User: The target is the DNA polymerase beta domain protein region from Rhodothermus marinus: MGTDELTPEQLRAHLQQIGPRFPALQAVYLFGSVAEGRARPDSDVDLALVGPAEALRARYLALLQALVEAGLERADPVLLEEADMVLTLEALRPNCLLYARPDFDVGSYFSRTIRRCWDELKYLKPFRRTLQQYFLKPGSDGTP

The starting antibody Fv is: VH: QITLKESGPTLVKPTQTLTLTCTVSGFSLTDYDVHWIRQPPGKALEWLGVITLMGRKYYNAAFMSRLTITKDNSKNQVVLTMNNMDPVDTATYYCARESFGIIALAYWGQGTLVTVSS VL: DIQMTQSPSSLSASVGDRVTITCKASQDIDDYVAWYQQKPGKAPKLLIYDASNRFTGVPDRFSGSGYGTDFTFTISSLQPEDIATYFCQQDYDPRWTFGQGTKLEIK

A model of the two together, with the target as the first chain:
Amino acid sequence: MGTDELTPEQLRAHLQQIGPRFPALQAVYLFGSVAEGRARPDSDVDLALVGPAEALRARYLALLQALVEAGLERADPVLLEEADMVLTLEALRPNCLLYARPDFDVGSYFSRTIRRCWDELKYLKPFRRTLQQYFLKPGSDGTP
Amino acid sequence: QITLKESGPTLVKPTQTLTLTCTVSGFSLTDYDVHWIRQPPGKALEWLGVITLMGRKYYNAAFMSRLTITKDNSKNQVVLTMNNMDPVDTATYYCARESFGIIALAYWGQGTLVTVSS
Amino acid sequence: DIQMTQSPSSLSASVGDRVTITCKASQDIDDYVAWYQQKPGKAPKLLIYDASNRFTGVPDRFSGSGYGTDFTFTISSLQPEDIATYFCQQDYDPRWTFGQGTKLEIK
């Protein structure tokens, strides 16, 4: 099937089955055209992997094989620990979580990572607006 | 409650170095940017610089050659150092904090007047 | 540097009046303007950010608008406690700059 027919719900079901096989995999986010509902049949399935990069890389081929076996041959996993803040923001902006390891505090990870993106990118106007619009809404509760 | 408080000398002689300390409470310096701003008597506010939550520094170019901002997260202190003071540097000096997601300055210290004269 | 030119420099009005202060930027700064109130002997207090958003706890009578180079700050019905100097500030580009201020007095 073309990538344009995949939904986040279907992908979540796949990642819930695959993720437990990879102890170093702390979380997986969906981003890119599939997450935004604008995928074409030949689009990649952009997956952001949270976890220790060295450990994830050691099992990377096994993860790719599991994704292909699930029918996700266009899956394009990236390791967030190795990503720059621009790619990290793009990966987290849709806020589309597919998998979280049960013992991983994904909420704290997301909050801490968005703060780092804010620190690095806020003076670049496109990213300042993006961070304000989707992640940081200080208006009515501008509390500490 | 969120507080910022400036402390340091109130009188400095020309050519001396000014050191001001901003002591914060009610928040962590690892979570928020802190700015320094000054206001000469009867004049407009003048932005001096910022140290960000990750420790990046940006300075007003007019002061860049003689201005240093540092911080110690564990002591809740942000330090302004300004070399070669001149009488025109007489001003009330403020430290201030952004609200997260807003660059505008939501929380200010009370300010400290620094007079530069012989 | 981006200059912020504020007008008028001083203003006298009666309780209940609508007060308007303007600020003009020397270049297009989108909506990245803040407005502050400063009472004598006190630090500035943030009222408006990003041209039109009231900061938490700021009364409804304070508002702002504008985009590009021309910005307006309005007090819809002046109250006695609004005696202060008001400043605009751009936070579009590092080297934040402030307007020279508008001193507001009540008749």
């Amino acid at each position: 099937m073309g990538t344009d027919e995949l939904t986040p719900e279907q992908l979540r079901a796949h990642l819930q089955q695959i993720g437990p096989r990879f102890p170093a995999l702390q979380a997986v986010y969906l981003f890119g055209s599939v997450a935004e509902g604008r995928a074409r049949p030949d689009s990649d399935v952009d997956l952001a992997l949270v976890g220790p990069a060295e450990a994830l890389r050691a099992r990377y081929l096994a993860l790719l094989q599991a994704l292909v076996e699930a029918g996700l041959e266009r899956a394009d996993p990236v390791l967030l620990e190795e990503a720059d803040m621009v790619l990290t923001l793009e990966a987290l902006r849709p806020n589309c979580l597919l998998y979280a390891r049960p013992d991983f505090d994904v909420g704290s990870y997301f909050s801490r990572t968005i703060r780092r993106c804010w620190d690095e990118l806020k003076y670049l106007k496109p990213f300042r607006r993006t961070l304000q619009q989707y992640f940081l809404k200080p208006g009515s509760d501008g509390t500490p | 409650q969120i507080t910022l408080k400036e402390s340091g000398p109130t009188l400095v002689k020309p050519t001396q170095t000014l050191t001001l300390t901003c002591t914060v409470s009610g928040f962590s310096l690892t979570d928020y940017d802190v700015h320094w701003i000054r206001q000469p008597p009867g004049k407009a506010l003048e932005w001096l610089g910022v140290i960000t939550l990750m420790g990046r520094k940006y300075y007003n170019a007019a002061f860049m050659s003689r201005l240093t901002i540092t911080k110690d997260n564990s002591k809740n202190q942000v330090v302004l150092t300004m070399n070669n003071m001149d009488p025109v540097d007489t001003a009330t000096y403020y430290c201030a904090r952004e609200s997260f997601g807003i660059i505008a300055l939501a929380y200010w210290g009370q300010g400290t007047l620094v007079t530069v004269s012989s | 540097d981006i200059q912020m030119t504020q007008s008028p420099s001083s203003l006298s009005a009666s309780v209940g009046d609508r007060v308007t202060i303007t600020c003009k930027a020397s270049q297009d700064i989108d909506d990245y303007v803040a407005w502050y109130q400063q009472k004598p002997g006190k630090a500035p207090k943030l009222l408006i950010y990003d041209a039109s958003n009231r900061f938490t706890g700021v009364p409804d009578r304070f508002s702002g608008s504008g985009y590009g180079t021309d910005f307006t700050f309005t007090i819809s019905s002046l109250q006695p406690e609004d005696i202060a100097t008001y400043f605009c500030q751009q936070d579009y580009d590092p080297r934040w700059t402030f307007g020279q201020g508008t001193k507001l007095e009540i008749k």

How does it sit?

Expert: Its heavy chain (HC) loops cover a helical target stretch around Arg115, Trp118, Asp119 and Lys122. Its light chain (LC) meets target Tyr123, Lys125, Arg128 and Arg129, mostly with aromatic and acidic side chains. Every structure and binding effect here is a computational prediction, not a measurement. Numbering is sequential along each chain, and residues without HC or LC belong to the target.

User: Where does LC Y32Q + LC D50N stand relative to the start?

Expert: Behind it in predicted binding. Originally, LC Tyr32 rests against Lys125, Arg128 and Arg129, while LC Asp50 forms a salt bridge with Arg128 and a hydrogen bond with Gln132. Losing ring and charge plausibly hurts, but the candidate cannot be placed reliably.

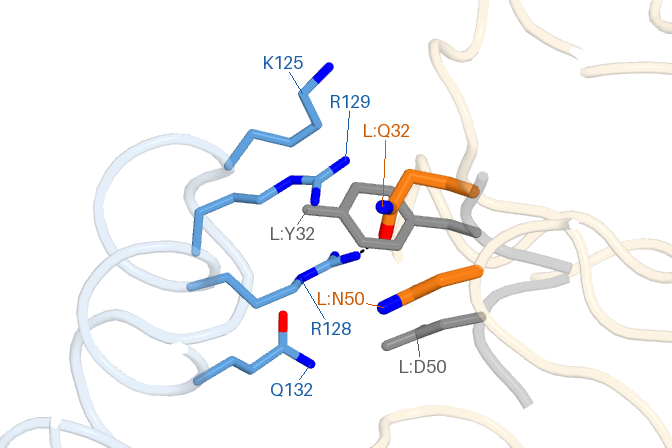
LC Y32Q + LC D50N near Lys125, Arg128, Arg129 and Gln132, with old side chains gray, new ones orange and target residues blue. Throughout, dashed lines are the polar contacts of just the one model drawn; only those that persist from model to model count as bonds in the text.

User: Is LC Y32R going to bind worse?

Expert: Yes, it is predicted to. Its pose is uncertain, but replacing the ring with a positive charge beside Lys125, Arg128 and Arg129 probably brings repulsion.

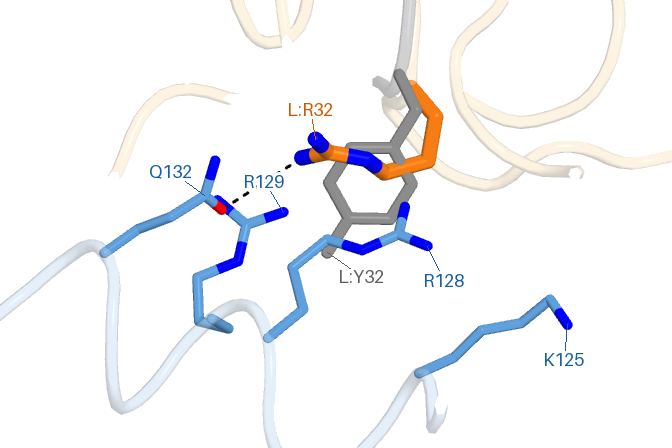
LC Y32R beside Lys125, Arg128 and Arg129.

User: Would HC F100S + LC D30E + LC D91T + LC Y92R compromise the hold?

Expert: Yes, that is expected. The swaps remove the HC Phe100 ring from Trp118 and the LC Asp91 charge from Arg128, and put arginine where LC Tyr92 meets Lys125. No dependable pose emerges, and no single swap can be blamed.

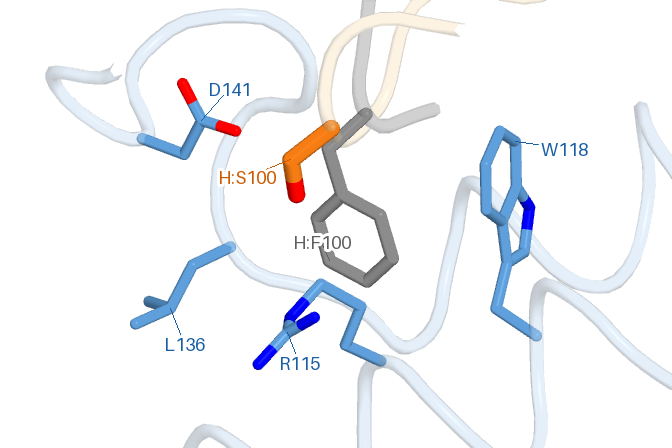
HC F100S with Arg115, Trp118 and Leu136.

User: Where does HC Y32G + LC D31Y stand?

Expert: Behind the start, by prediction. HC Tyr32 only grazes Arg115, but LC Asp31 pairs with Arg129. Losing that pair or loosening the HC loop with glycine could matter, though the new geometry is unresolved.

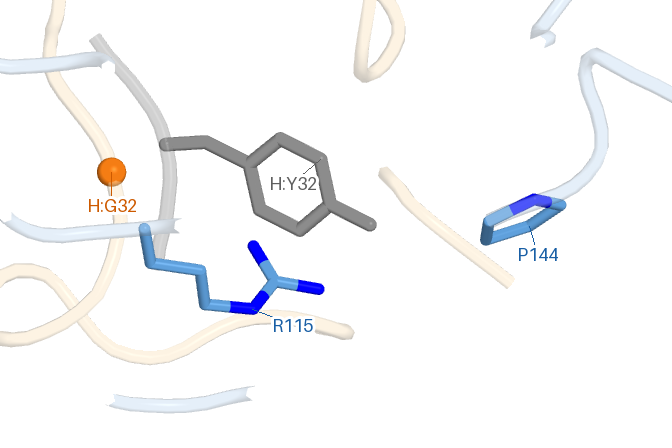
HC Y32G laid onto the earlier pose, near Arg115 and Pro144.

User: Is HC D33P going to bind worse?

Expert: No, about equally in the predictions, so the start stays. HC Asp33 pairs with Lys122 but lies near the like-charged Asp119. Proline removes both attraction and repulsion, which may cancel.

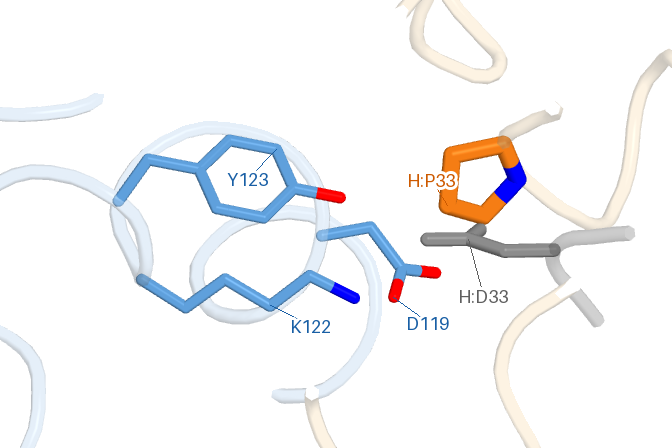
HC D33P beside Asp119 and Lys122.

User: Would HC D33K compromise the hold?

Expert: Unlikely; the predicted hold tightens, making this the running best. Lysine reverses the arrangement, packing and pairing with Asp119 while approaching the like-charged Lys122. That trade seems favorable here, although neighboring hydrogen bonds also rearrange.

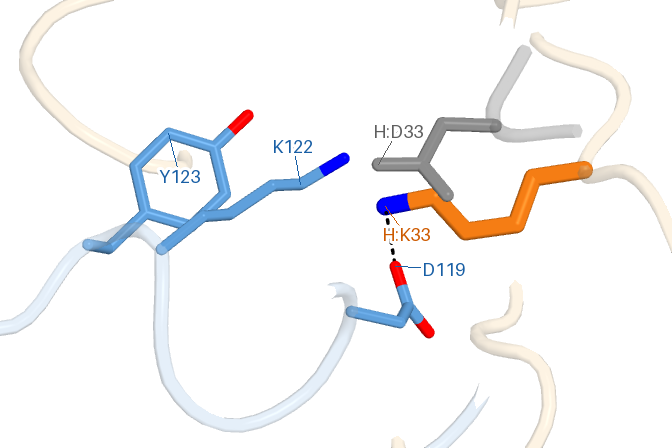
HC D33K beside Asp119 and Lys122.

User: Where does LC Y92D + LC W96R stand against the running best?

Expert: Behind it, as modelled. LC Asp92 gains a salt bridge to Lys125, but LC Arg96 loses tryptophan's hydrogen bond to Tyr123 and sits near Lys122. With HC Lys33 also there, positive charge may be too crowded.

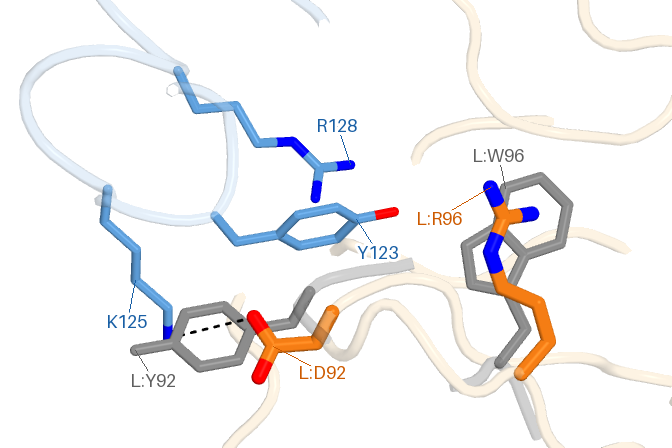
LC Y92D + LC W96R with Tyr123, Lys125 and Arg128.

User: Is HC E98L + HC F100E + LC Y32F + LC D50I going to bind worse?

Expert: Yes, predicted binding weakens. Salt bridges from HC Glu98 to Lys122 and LC Asp50 to Arg128 disappear, as does HC Phe100's packing against Arg115 and Trp118. New contacts with Asp141 and Leu136 apparently cannot compensate.

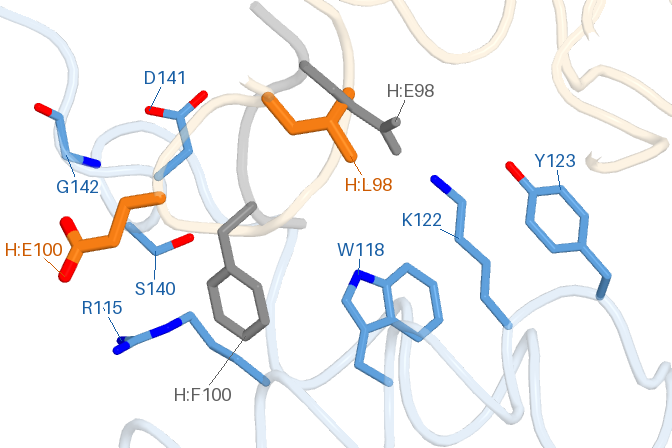
HC E98L + HC F100E with Arg115, Trp118, Lys122 and Asp141.

User: Would HC K33D + HC S99E + LC Y92D + LC W96R compromise the hold?

Expert: Unlikely; it is expected to tighten, and all four swaps carry forward. Restored HC Asp33 pairs with Lys122, LC Asp92 pairs with Lys125, and LC Arg96 keeps the Tyr123 hydrogen bond. The same LC swaps lose alongside HC Lys33, so more acidic surroundings may suit the arginine. HC Glu99 has no stable target partner, and its contribution cannot be separated.

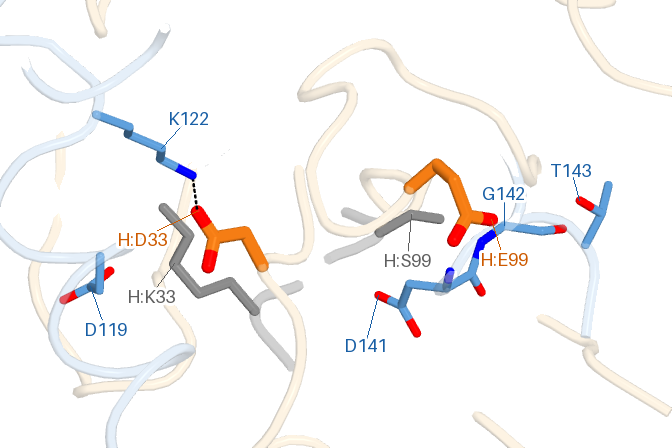
HC K33D + HC S99E with Asp119, Lys122, Gly142 and Thr143.

User: Where does HC I102L + HC I103A stand?

Expert: Ahead in predicted binding, becoming the running best. HC Ala103 gives up isoleucine's packing against Trp118, Lys122 and Arg128, while HC Leu102 only brushes the target. HC Phe100 gains contact with Pro144, but the contacts do not really explain the improvement.

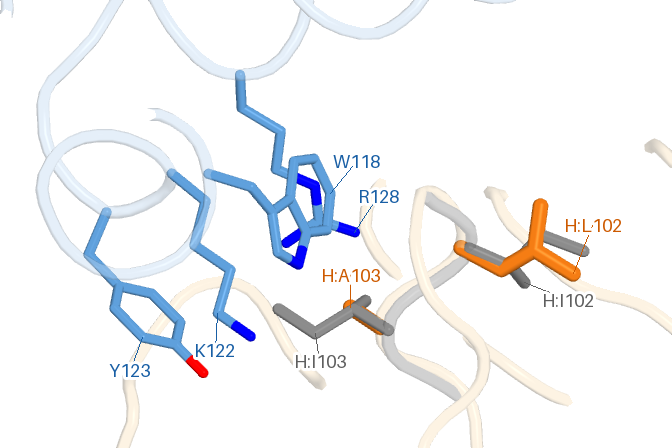
HC I102L + HC I103A with Trp118, Lys122 and Arg128.

User: Is HC M54E + HC E99Y going to bind worse?

Expert: Yes, according to the prediction. HC Glu54 adds a salt bridge to Arg116, and HC Tyr99 reaches Pro138, Gly139 and Pro144. However, HC Phe100 leaves Ile114 and Trp118, suggesting that helix packing outweighs these additions.

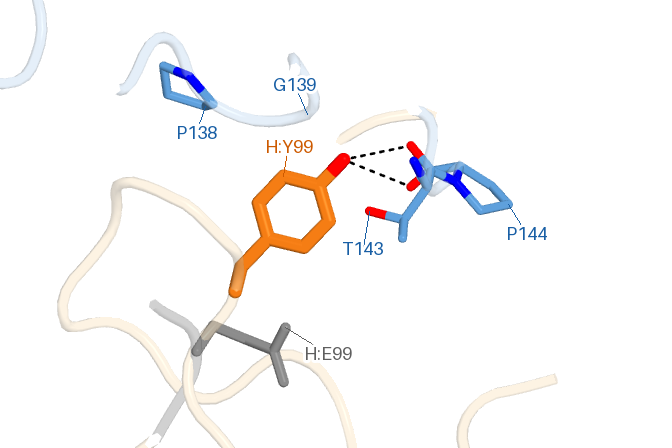
HC E99Y with Pro138, Gly139 and Pro144.

User: Would HC D31N + HC F100Y compromise the hold?

Expert: Unlikely; the computed hold stays about the same, and neither swap is kept. HC Asn31 loses the Arg115 salt bridge but retains the backbone hydrogen bond. HC Tyr100 still lies against Trp118 and adds a hydrogen bond to Arg115's backbone, perhaps balancing the loss.

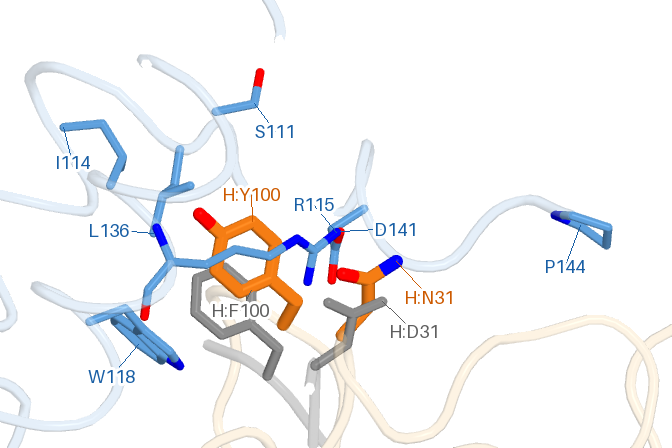
HC D31N + HC F100Y with Arg115, Trp118 and Leu136.

User: Where does HC D33W + LC D93Y stand?

Expert: Far behind in predicted binding. HC Trp33 trades the Lys122 salt bridge for contacts with Asp119, Glu120 and Tyr123. HC Asp31 moves from Arg115 to Arg112, and HC Thr52 from Asp119 to Glu120, suggesting that the bulky ring displaces the binder. LC position 93 stays marginal.

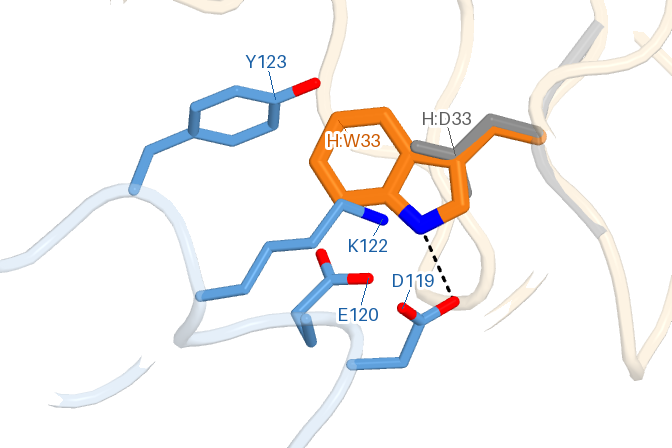
HC D33W near Asp119, Glu120 and Tyr123, with the old binder laid onto the new pose.

User: Is HC Y32M + HC D33F + HC R56K + LC D93T going to bind worse?

Expert: Yes, as modelled. HC Phe33 cannot pair with Lys122, and HC Lys56 loses arginine's bridges to Asp119 and Glu120. Arginine's broad charged head may span those acids better. The other two positions make little contact either way.

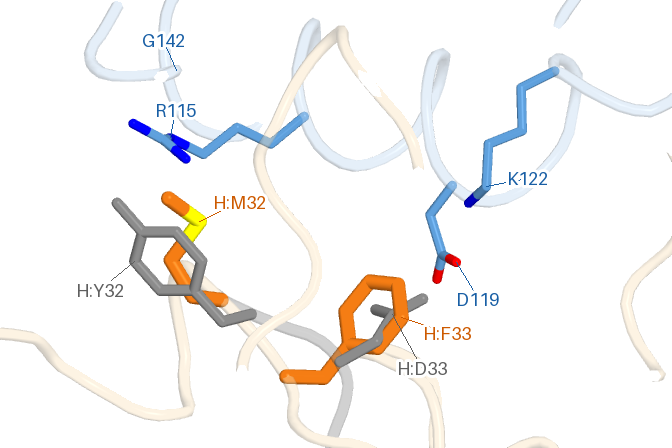
HC Y32M + HC D33F with Arg115, Asp119 and Lys122.

User: Would HC R56N + LC Y32D compromise the hold?

Expert: Yes, a large loss is predicted, with no trustworthy pose. The candidate lacks both the arginine bridging Asp119 and Glu120 and the ring against Arg128 and Arg129, probably undermining both chains' footing.

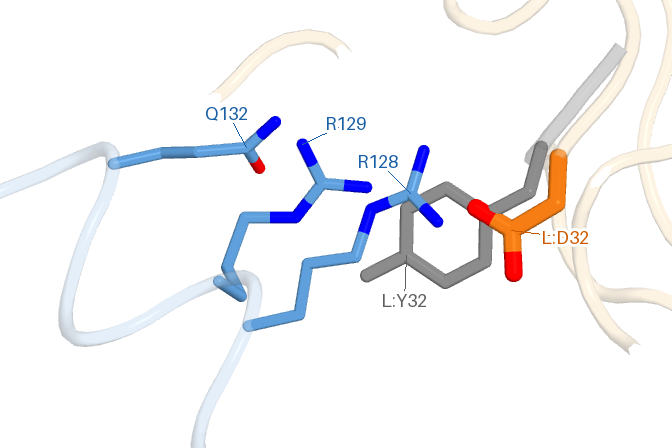
LC Y32D laid onto the earlier pose, beside Arg128 and Arg129.

User: Where does HC G101R + LC D30N + LC Y32R + LC R96K stand?

Expert: Far behind, by prediction. LC Asp30's charge beside Lys125 and the LC Tyr32 ring are gone, and two new arginines would face an already basic surface. Repulsion is plausible, but the placement is too uncertain to tell.

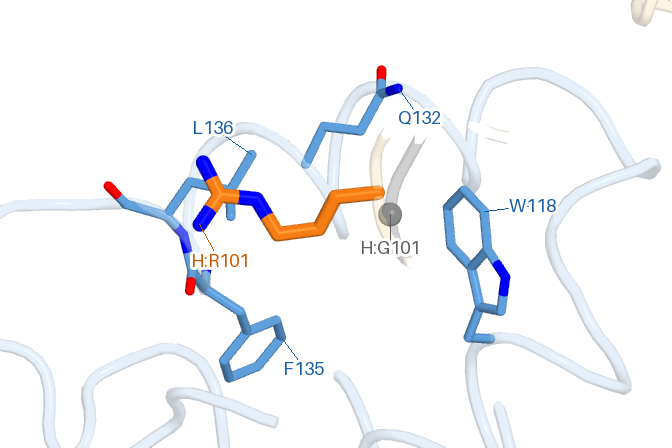
HC G101R laid onto the earlier pose, near Trp118, Gln132 and Phe135.

User: Is HC T52S + HC G101L going to bind worse?

Expert: No, it is predicted to bind better, and both swaps stay. HC Ser52 preserves the Asp119 hydrogen bond. HC Leu101 keeps glycine's backbone bond to Gln132 and nestles against Trp118, Leu131, Phe135 and Leu136. Covering that hydrophobic patch could explain the gain, though neither swap appears alone.

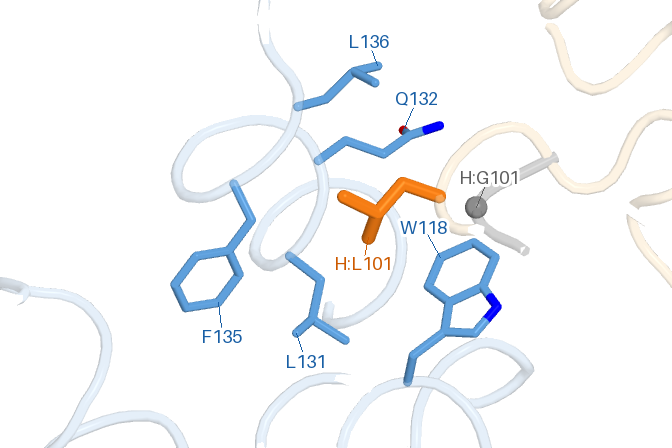
HC G101L with Trp118, Leu131, Gln132, Phe135 and Leu136.

User: Which design is best overall?

Expert: That last candidate, with a confidently modelled interface and far better predicted binding than the start. It carries HC T52S + S99E + G101L + I102L + I103A and LC Y92D + W96R: VH: QITLKESGPTLVKPTQTLTLTCTVSGFSLTDYDVHWIRQPPGKALEWLGVISLMGRKYYNAAFMSRLTITKDNSKNQVVLTMNNMDPVDTATYYCAREEFLLAALAYWGQGTLVTVSS VL: DIQMTQSPSSLSASVGDRVTITCKASQDIDDYVAWYQQKPGKAPKLLIYDASNRFTGVPDRFSGSGYGTDFTFTISSLQPEDIATYFCQQDDDPRRTFGQGTKLEIK

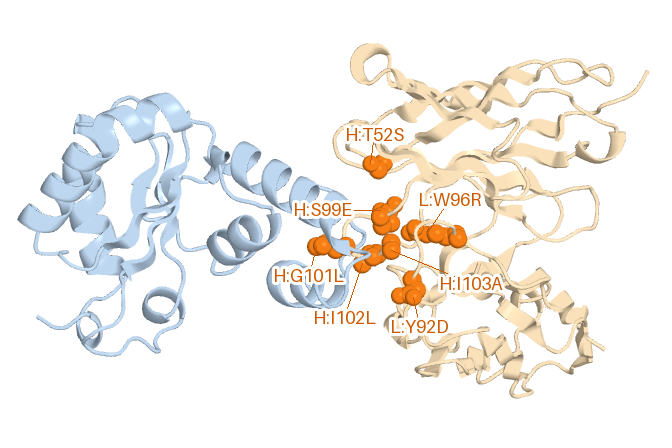
The final complex, with the target pale blue, the binder pale orange and side chains differing from the start as orange spheres.

User: What does this target want from a binder?

Expert: The predictions favor hydrophobic packing around Trp118, flanked by matched charges. That means an aromatic ring at HC 100 and leucine at HC 101, with a small residue sufficient at HC 103. HC 52 supplies a hydroxyl to Asp119, HC Arg56 spans Asp119 and Glu120, and acids at HC 33 and 98 meet Lys122. Lysine can also suit HC 33, apparently depending on nearby charges.

They also favor acids at LC 30, 31, 50, 91 and 92, facing Lys125, Arg128 and Arg129, with tyrosine at LC 32. They argue against positive charge at LC 32, bulky rings at HC 33, and trading helix packing for contacts with the target's tail. Most of these preferences are inferred from combined swaps, so each depends on its surroundings.